Designing a minibinder against an antitoxin from Eubacteriales

The binder covers a mostly helical surface of its target, an antitoxin from Eubacteriales, where charged, polar and nonpolar side chains lie close together. All structures and outcomes here are computed, and none is confirmed by experiment.

Target sequence: MGYFDEKFHKREKKYRRNYEIDDSLYVRLEQLSTVYDATITDLVNASLEHLIESEKISLYKKADNDFSVTHTLLIRESNLAGLEELKAKYGVSIYKLVNIAIRNALDES

Starting binder, 90 residues: GSISRDEFVNLAIKQGVSPEFKDLLEVVWIAHSRAPGLPFDKLVKAVMKQYELDLKRKGLPGAKKMSKKEAEDFVLKASRIYLDYMAANQ

Here is the predicted structure of the unmutated complex.
């Protein structure tokens, strides 16, 4: 670990994951990414972190005309662990948890 | 004292903005409601990027991109609608 890693705080290790995201939510993420000049990966990781900290599992019903698309994202190790813990604790699939996290973040801000 | 995303879109359409620009209106709404310090040039770039994303989603190869001038005009019009509403309803 080099001097600059210590000075800039070493970034957490990230892993590739393929998540199905409801298209209506993804469209809203893209709009947010244009305003904040942020990657979708950054926005999803922030959303997951927030869900893991809050544990606010607000189930919702997907709109009849909505559909899900698979997206490849780099997910922080702590968020992967937190998602598995939420799945084990609440019995909610990773797919549902990811989409709940995104929806919460979009609605709460 | 606030306006929702859908209310703003409907207001802008009522004032003559084409419904085809709904997603661009939503970008302008996000900027004013969530990032009010965002510089004008950054909002113009966000609108231009969103228009390109919209073209990609529509599968329109070879479609003309929005020029900087067109995006500036759009941002000014949509921002005026937002700011006029907020001033009238504070």
């Amino acid at each position: 670990m080099g001097y600059f890693d210590e000075k800039f705080h070493k970034r957490e290790k990230k892993y590739r994951r393929n998540y199905e995201i409801d298209d209506s939510l993804y469209v809203r993420l893209e709009q947010l990414s244009t305003v904040y000049d942020a990657t979708i990966t950054d926005l999803v990781n922030a959303s997951l972190e927030h869900l893991i900290e809050s544990e606010k599992i607000s189930l919702y019903k997907k709109a009849d005309n909505d559909f899900s698309v698979t997206h490849t994202l780099l997910i922080r190790e702590s968020n992967l662990a937190g998602l598995e813990e939420l799945k084990a604790k609440y019995g909610v699939s990773i797919y549902k948890l990811v989409n709940i996290a995104i929806r919460n973040a979009l609605d709460e801000s | 004292g606030s306006i929702s995303r859908d209310e703003f879109v409907n207001l802008a359409i009522k004032q003559g903005v084409s419904p085809e620009f709904k997603d661009l209106l939503e970008v302008v709404w996000i900027a004013h409601s969530r990032a009010p310090g965002l510089p004008f040039d950054k909002l113009v770039k966000a609108v231009m990027k969103q228009y390109e994303l919209d073209l990609k989603r529509k599968g329109l190869p070879g479609a003309k991109k929005m020029s900087k001038k067109e995006a500036e005009d759009f941002v000014l019009k949509a921002s005026r609608i937002y700011l006029d509403y907020m001033a009238a309803n504070q």

Each step modifies the best design so far and is compared with it. Residues belong to the binder unless marked as the target's.

Problem: Does alanine 46 to histidine damage the interface?

Solution: Yes, predicted binding suffers greatly. Ala46, in helix 3, rests against target Thr34, and with histidine the binder cannot be placed reliably. The ring probably lacks room.

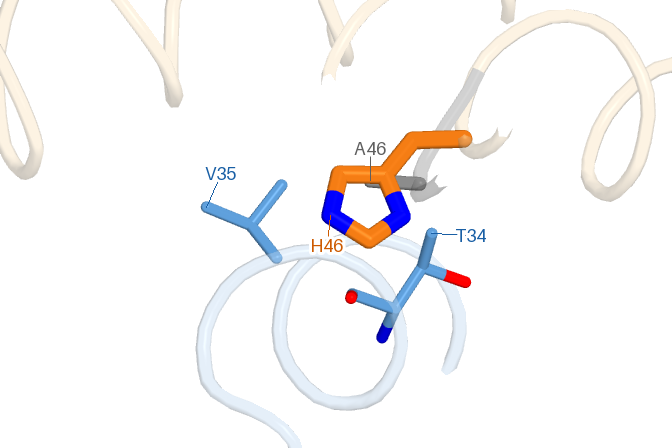
Alanine 46 to histidine, with the old side chain gray, the new one orange, and target Thr34 and Val35 blue. The close-ups each come from a single predicted structure, whose polar contacts are dashed; some don't hold up in repeat predictions, and the text doesn't count them.

Problem: Does arginine 34 to glutamine impair binding?

Solution: No, predicted binding is about the same, and arginine stays. In helix 2, Arg34 hydrogen-bonds to the backbone of target Ala105 and Leu106, and through its own backbone to target Tyr36. Glutamine bonds to target Tyr36 and touches target Ser109, apparently a fair exchange.

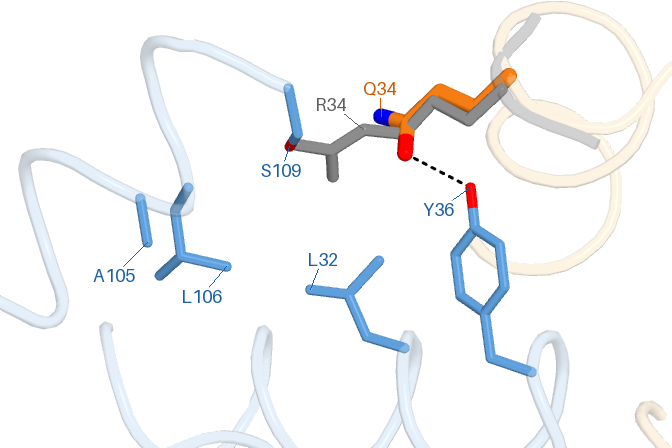
Arginine 34 to glutamine, with target Tyr36, Ala105, Leu106 and Ser109.

Problem: With isoleucine 30 to asparagine, which way does binding move?

Solution: Sharply downward, in the prediction. Ile30, in helix 2, lies against target Gln31, Leu32 and Val35. Asparagine leaves no dependable arrangement of the complex, probably because a polar amide suits this largely nonpolar patch poorly.

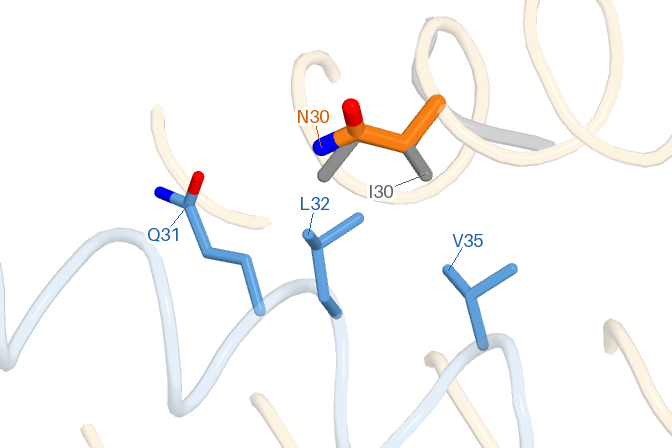
Isoleucine 30 to asparagine, with target Gln31, Leu32 and Val35.

Problem: Is binding stronger or weaker with glutamine 50 to methionine?

Solution: Stronger, as computed, and the substitution is carried forward. Gln50, in helix 3, touches target Gln31, whereas methionine also reaches target Glu30 and Thr34. Its flexible, nonpolar chain plausibly fits their carbon portions. Asp23 now bonds to target Gln31 through its backbone instead of its side chain.

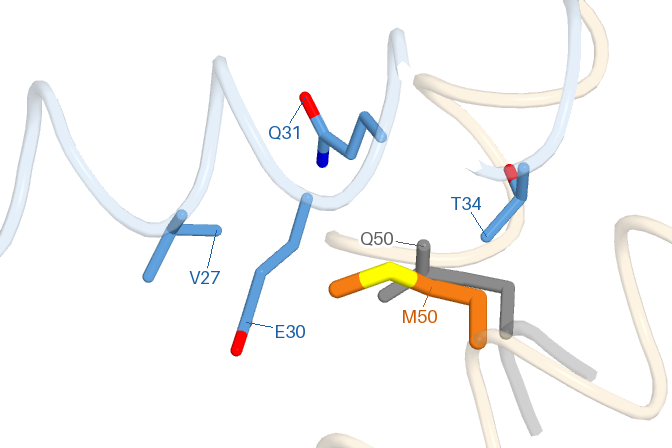
Glutamine 50 to methionine, with target Glu30, Gln31 and Thr34.

Problem: Is valine 27 to glycine, with lysine 49 to arginine, harmful or helpful?

Solution: Very harmful to the modelled complex. Glycine in helix 2 gives up valine's contact with target Gln31, while arginine in helix 3 keeps lysine's with target Thr34. Met50 and Leu53 also lose target Glu30. Glycine, which can loosen a helix, is the likelier cause, but is not tested alone.

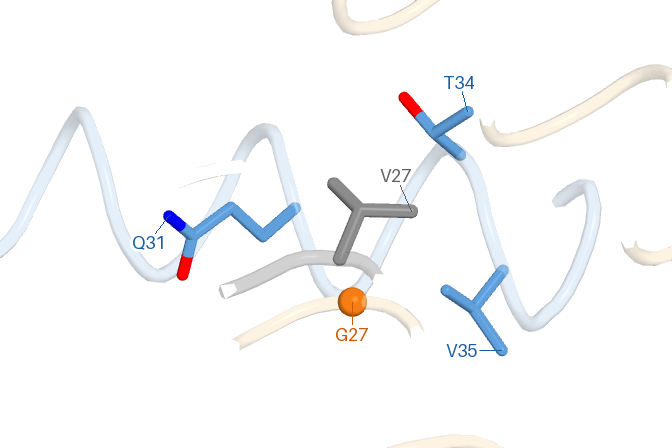
Valine 27 to glycine, with target Gln31, Thr34 and Val35.

Problem: Is binding lost with alanine 35 to aspartate plus leucine 53 to lysine?

Solution: Yes, predicted binding declines. Loop residue Ala35 grazes target Val35 and Tyr36, while aspartate makes no lasting contact. In helix 3, Lys53 keeps leucine's contact with target Glu30 and adds target Thr34, which Lys49 loses. Either new charge could be responsible.

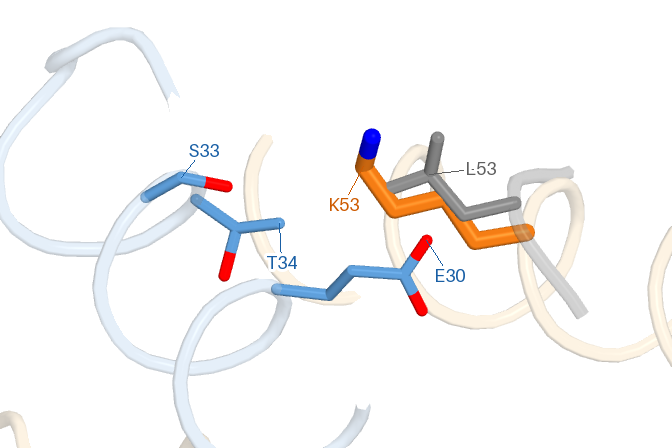
Leucine 53 to lysine, with target Glu30, Ser33 and Thr34.

Problem: Do alanine 35 to isoleucine and methionine 50 to threonine damage the interface?

Solution: Yes, binding is expected to suffer greatly. Ile35 leans on target Tyr36, but Thr50 trades methionine's broad contact for a hydrogen bond to target Thr34, and Leu53 loses target Glu30. The lost coverage may outweigh the gains.

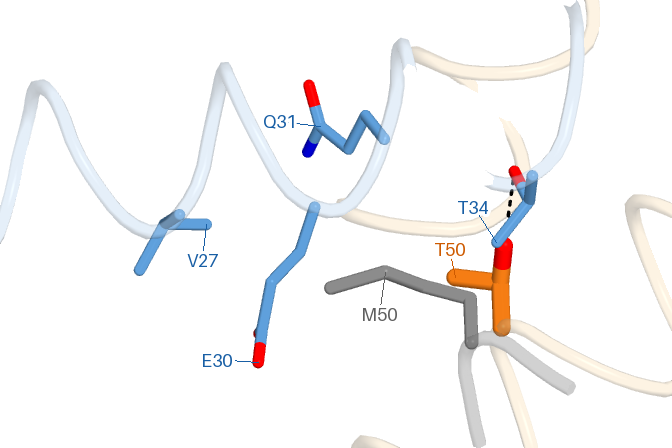
Methionine 50 to threonine, with target Glu30, Gln31 and Thr34.

Problem: Do methionine 50 to asparagine and arginine 57 to asparagine impair binding?

Solution: Yes, predicted binding is severely impaired. Asn50 hydrogen-bonds to target Thr34 but misses target Glu30 and Gln31. Further along helix 3, Asn57 loses arginine's contact with target Val27 and salt bridge to target Glu30. Both replacements may be too short.

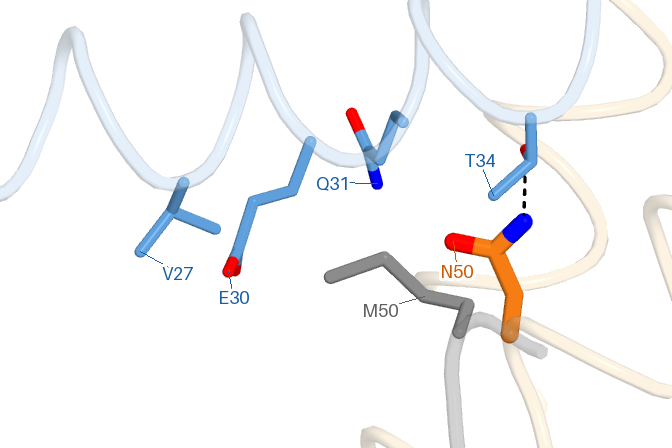
Methionine 50 to asparagine, with target Glu30, Gln31 and Thr34.

Problem: If the best design so far acquires glutamate 26 to arginine, where does binding go?

Solution: Downward, by prediction. Glu26, in helix 2, hydrogen-bonds to target Gln31, while arginine merely touches it, and Leu53 loses target Glu30. The target's amide may prefer a partner that can accept a hydrogen bond.

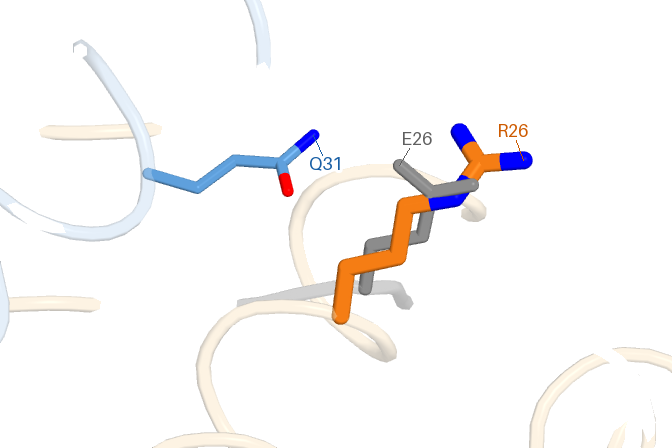
Glutamate 26 to arginine, with target Gln31.

Problem: Does arginine 5 to lysine make binding stronger or weaker?

Solution: Neither; computed binding is about equal, and arginine stays. Both put a positive charge on helix 1 near target Arg28, so any repulsion presumably persists.

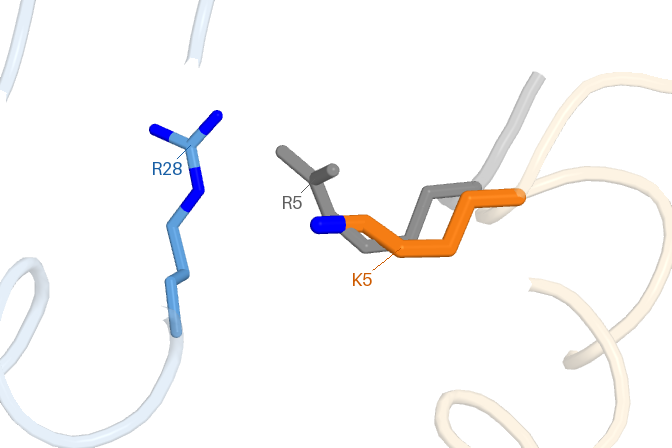
Arginine 5 to lysine, with target Arg28.

Problem: Is arginine 5 to tryptophan, with alanine 46 to leucine, harmful or helpful?

Solution: Very harmful, in the prediction. The binder has no trustworthy placement, so its new contacts are unknown. Crowding at target Thr34 would fit the earlier His46 result, although tryptophan near target Arg28 may contribute.

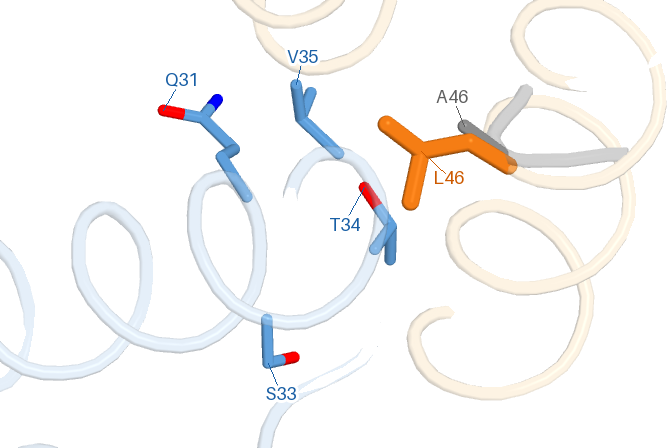
Alanine 46 to leucine, with the variant laid onto the earlier design's pose beside target Gln31, Thr34 and Val35.

Problem: Is binding lost with isoleucine 30 to leucine plus arginine 57 to glutamine?

Solution: Yes, modelled binding falls steeply. Leu30 keeps isoleucine's partners, but Gln57 only brushes target Val27 and Glu30, without a salt bridge. Losing arginine's reach and charge is a plausible cause, though leucine's shape may also matter.

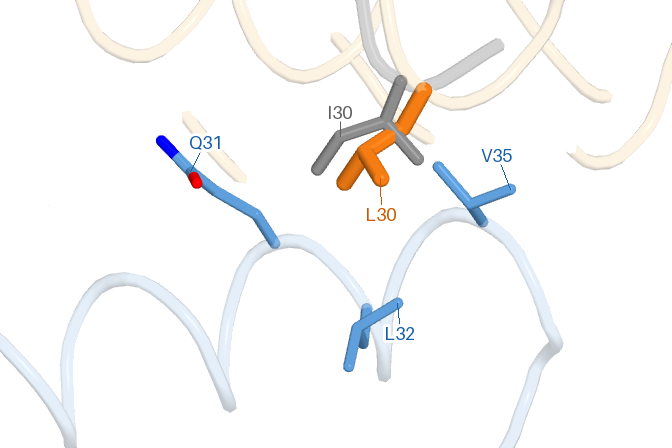
Isoleucine 30 to leucine, with target Gln31, Leu32 and Val35.

Problem: Does leucine 53 to proline damage the interface?

Solution: Yes, predicted binding suffers badly. Proline loses leucine's contact with target Glu30, and Lys49 parts from target Thr34. Lacking a backbone amide hydrogen, proline probably distorts helix 3.

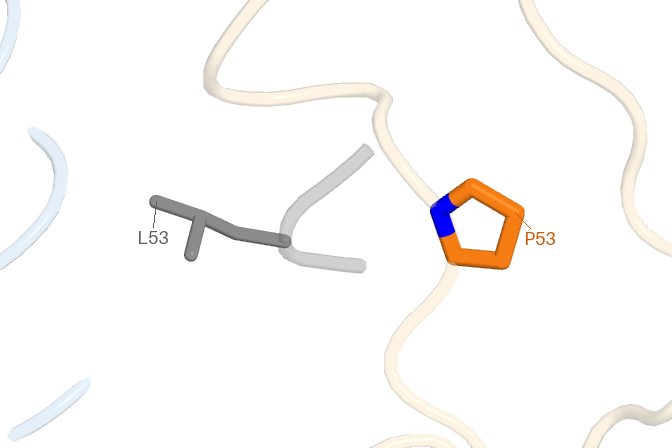
Leucine 53 to proline, with the old binder laid onto the new pose and no target residue close enough to draw.

Problem: Do glutamate 26 to histidine and leucine 38 to isoleucine impair binding?

Solution: Yes, computed binding is impaired. His26 still hydrogen-bonds to target Gln31, and loop position 38 skims target Val35 as before. The contacts do not explain the decline.

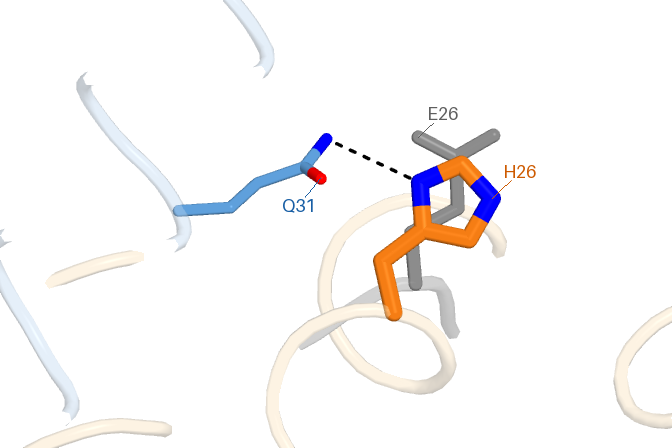
Glutamate 26 to histidine, with target Gln31.

Problem: With arginine 5 to asparagine and alanine 46 to glycine, which way does binding move?

Solution: Downward, as modelled. Asn5 removes the like charge near target Arg28 but makes no stable contact, and Gly46 scarcely reaches target Thr34. Losing alanine's methyl group may cost both contact and helix stability.

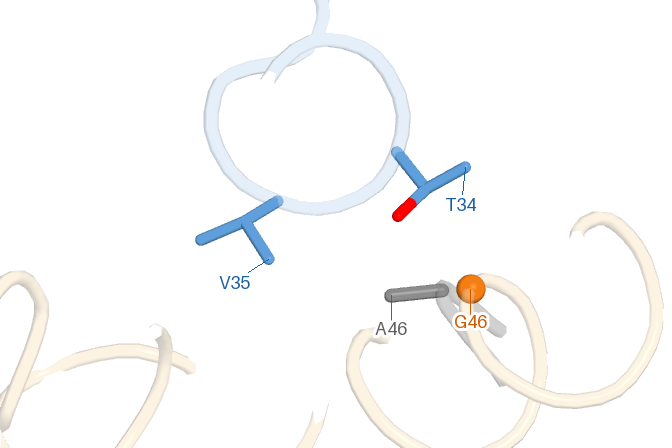
Alanine 46 to glycine, with target Thr34 and Val35.

Problem: Is binding stronger or weaker with aspartate 23 to tyrosine plus lysine 49 to arginine?

Solution: Stronger, by prediction, and both are carried forward. Tyr23, in helix 2, keeps the backbone hydrogen bond to target Gln31 and adds contact with target Val27. Arg49 touches target Thr34 as lysine does. A ring covering a nonpolar side chain could explain the gain, but neither substitution is isolated.

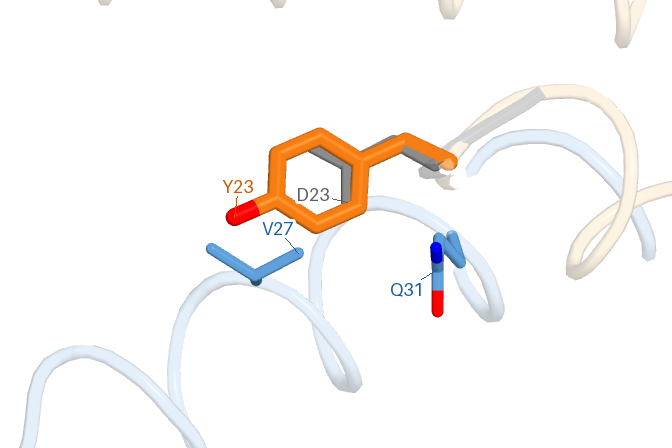
Aspartate 23 to tyrosine, with target Val27 and Gln31.

Problem: Is arginine 34 to leucine harmful or helpful?

Solution: Neither; the predicted effect is roughly neutral, and arginine stays. Leucine loses the hydrogen bond to the backbone of target Ser109 but still touches that residue, and its own backbone bonds to target Tyr36. The position seems tolerant.

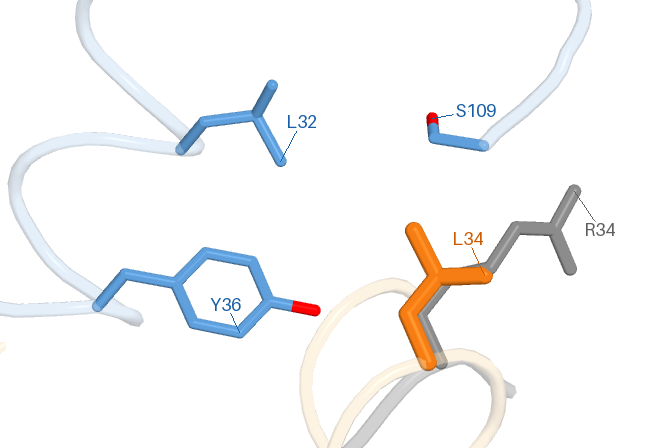
Arginine 34 to leucine, with target Leu32, Tyr36 and Ser109.

Problem: Is binding lost with arginine 5 to histidine plus isoleucine 30 to leucine?

Solution: Yes, expected binding declines. His5 has no regular target partner, Leu30 keeps target Gln31 and Leu32 but loses target Val35, and Tyr23 loses target Val27. Isoleucine's branching may fit better, though the two substitutions cannot be separated.

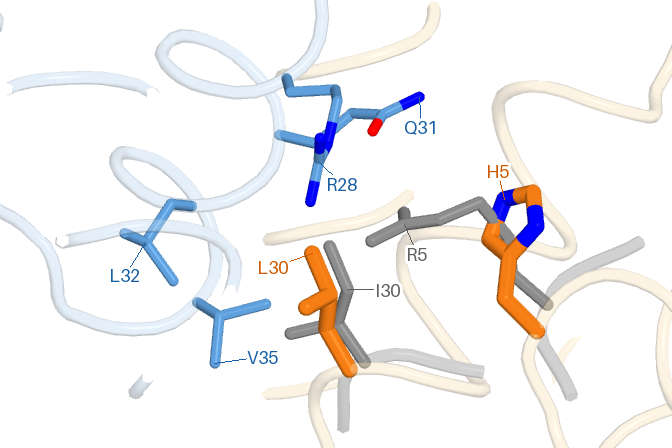
Isoleucine 30 to leucine and arginine 5 to histidine, with target Arg28, Gln31, Leu32 and Val35.

Problem: Do leucine 53 to tyrosine and asparagine 89 to histidine damage the interface?

Solution: No, predicted binding holds about level, and neither is kept. Tyr53 retains target Glu30 and adds target Tyr26, while position 89, in helix 4, makes no lasting contact either way. Arg49 gains a salt bridge to target Asp37 as Arg57 loses one to target Glu30, so the changes may cancel.

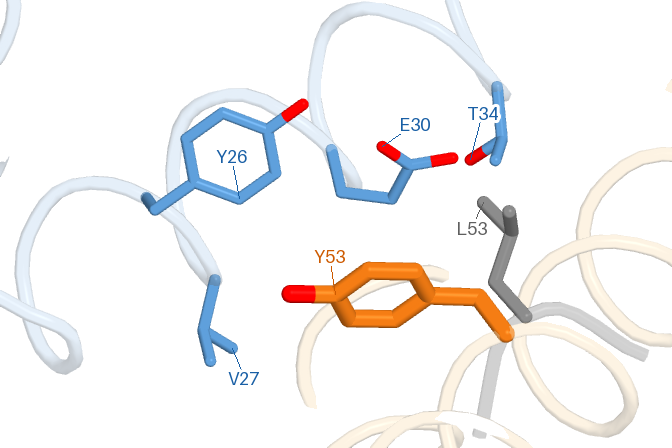
Leucine 53 to tyrosine, with target Tyr26 and Glu30.

The best design overall carries aspartate 23 to tyrosine, lysine 49 to arginine and glutamine 50 to methionine. It is predicted to bind far better than the start, with a confidently modelled interface.

Final sequence: GSISRDEFVNLAIKQGVSPEFKYLLEVVWIAHSRAPGLPFDKLVKAVMRMYELDLKRKGLPGAKKMSKKEAEDFVLKASRIYLDYMAANQ

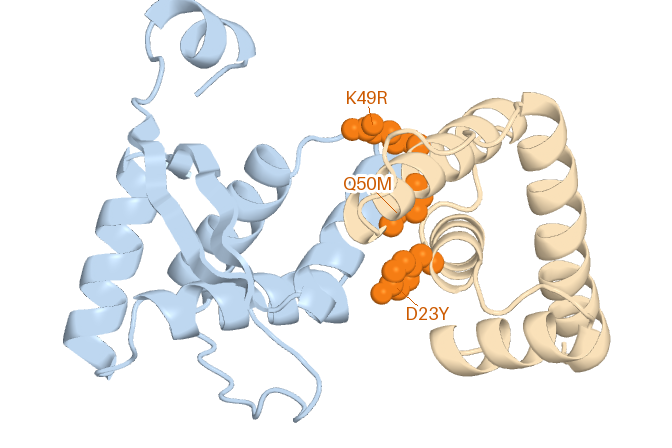
The final complex, with the target pale blue, the binder pale orange and the side chains that differ from the start as orange spheres.

The predictions favor a binder whose helices 2 and 3 cover the target helix around its Glu30, Gln31 and Thr34. Single substitutions support nonpolar Ile30, small Ala46 and long, flexible Met50, plus Glu26 as a hydrogen-bond partner for target Gln31. Paired substitutions suggest, less firmly, keeping Val27 and Leu53, combining aromatic Tyr23 with Arg49, and using long, positive Arg57 to reach target Asp23 and Glu30. Position 34 accepts glutamine or leucine. The changes to avoid are bulk at 46, short polar side chains at 30, 50 or 57, arginine at 26, and glycine or proline in the contacting helices.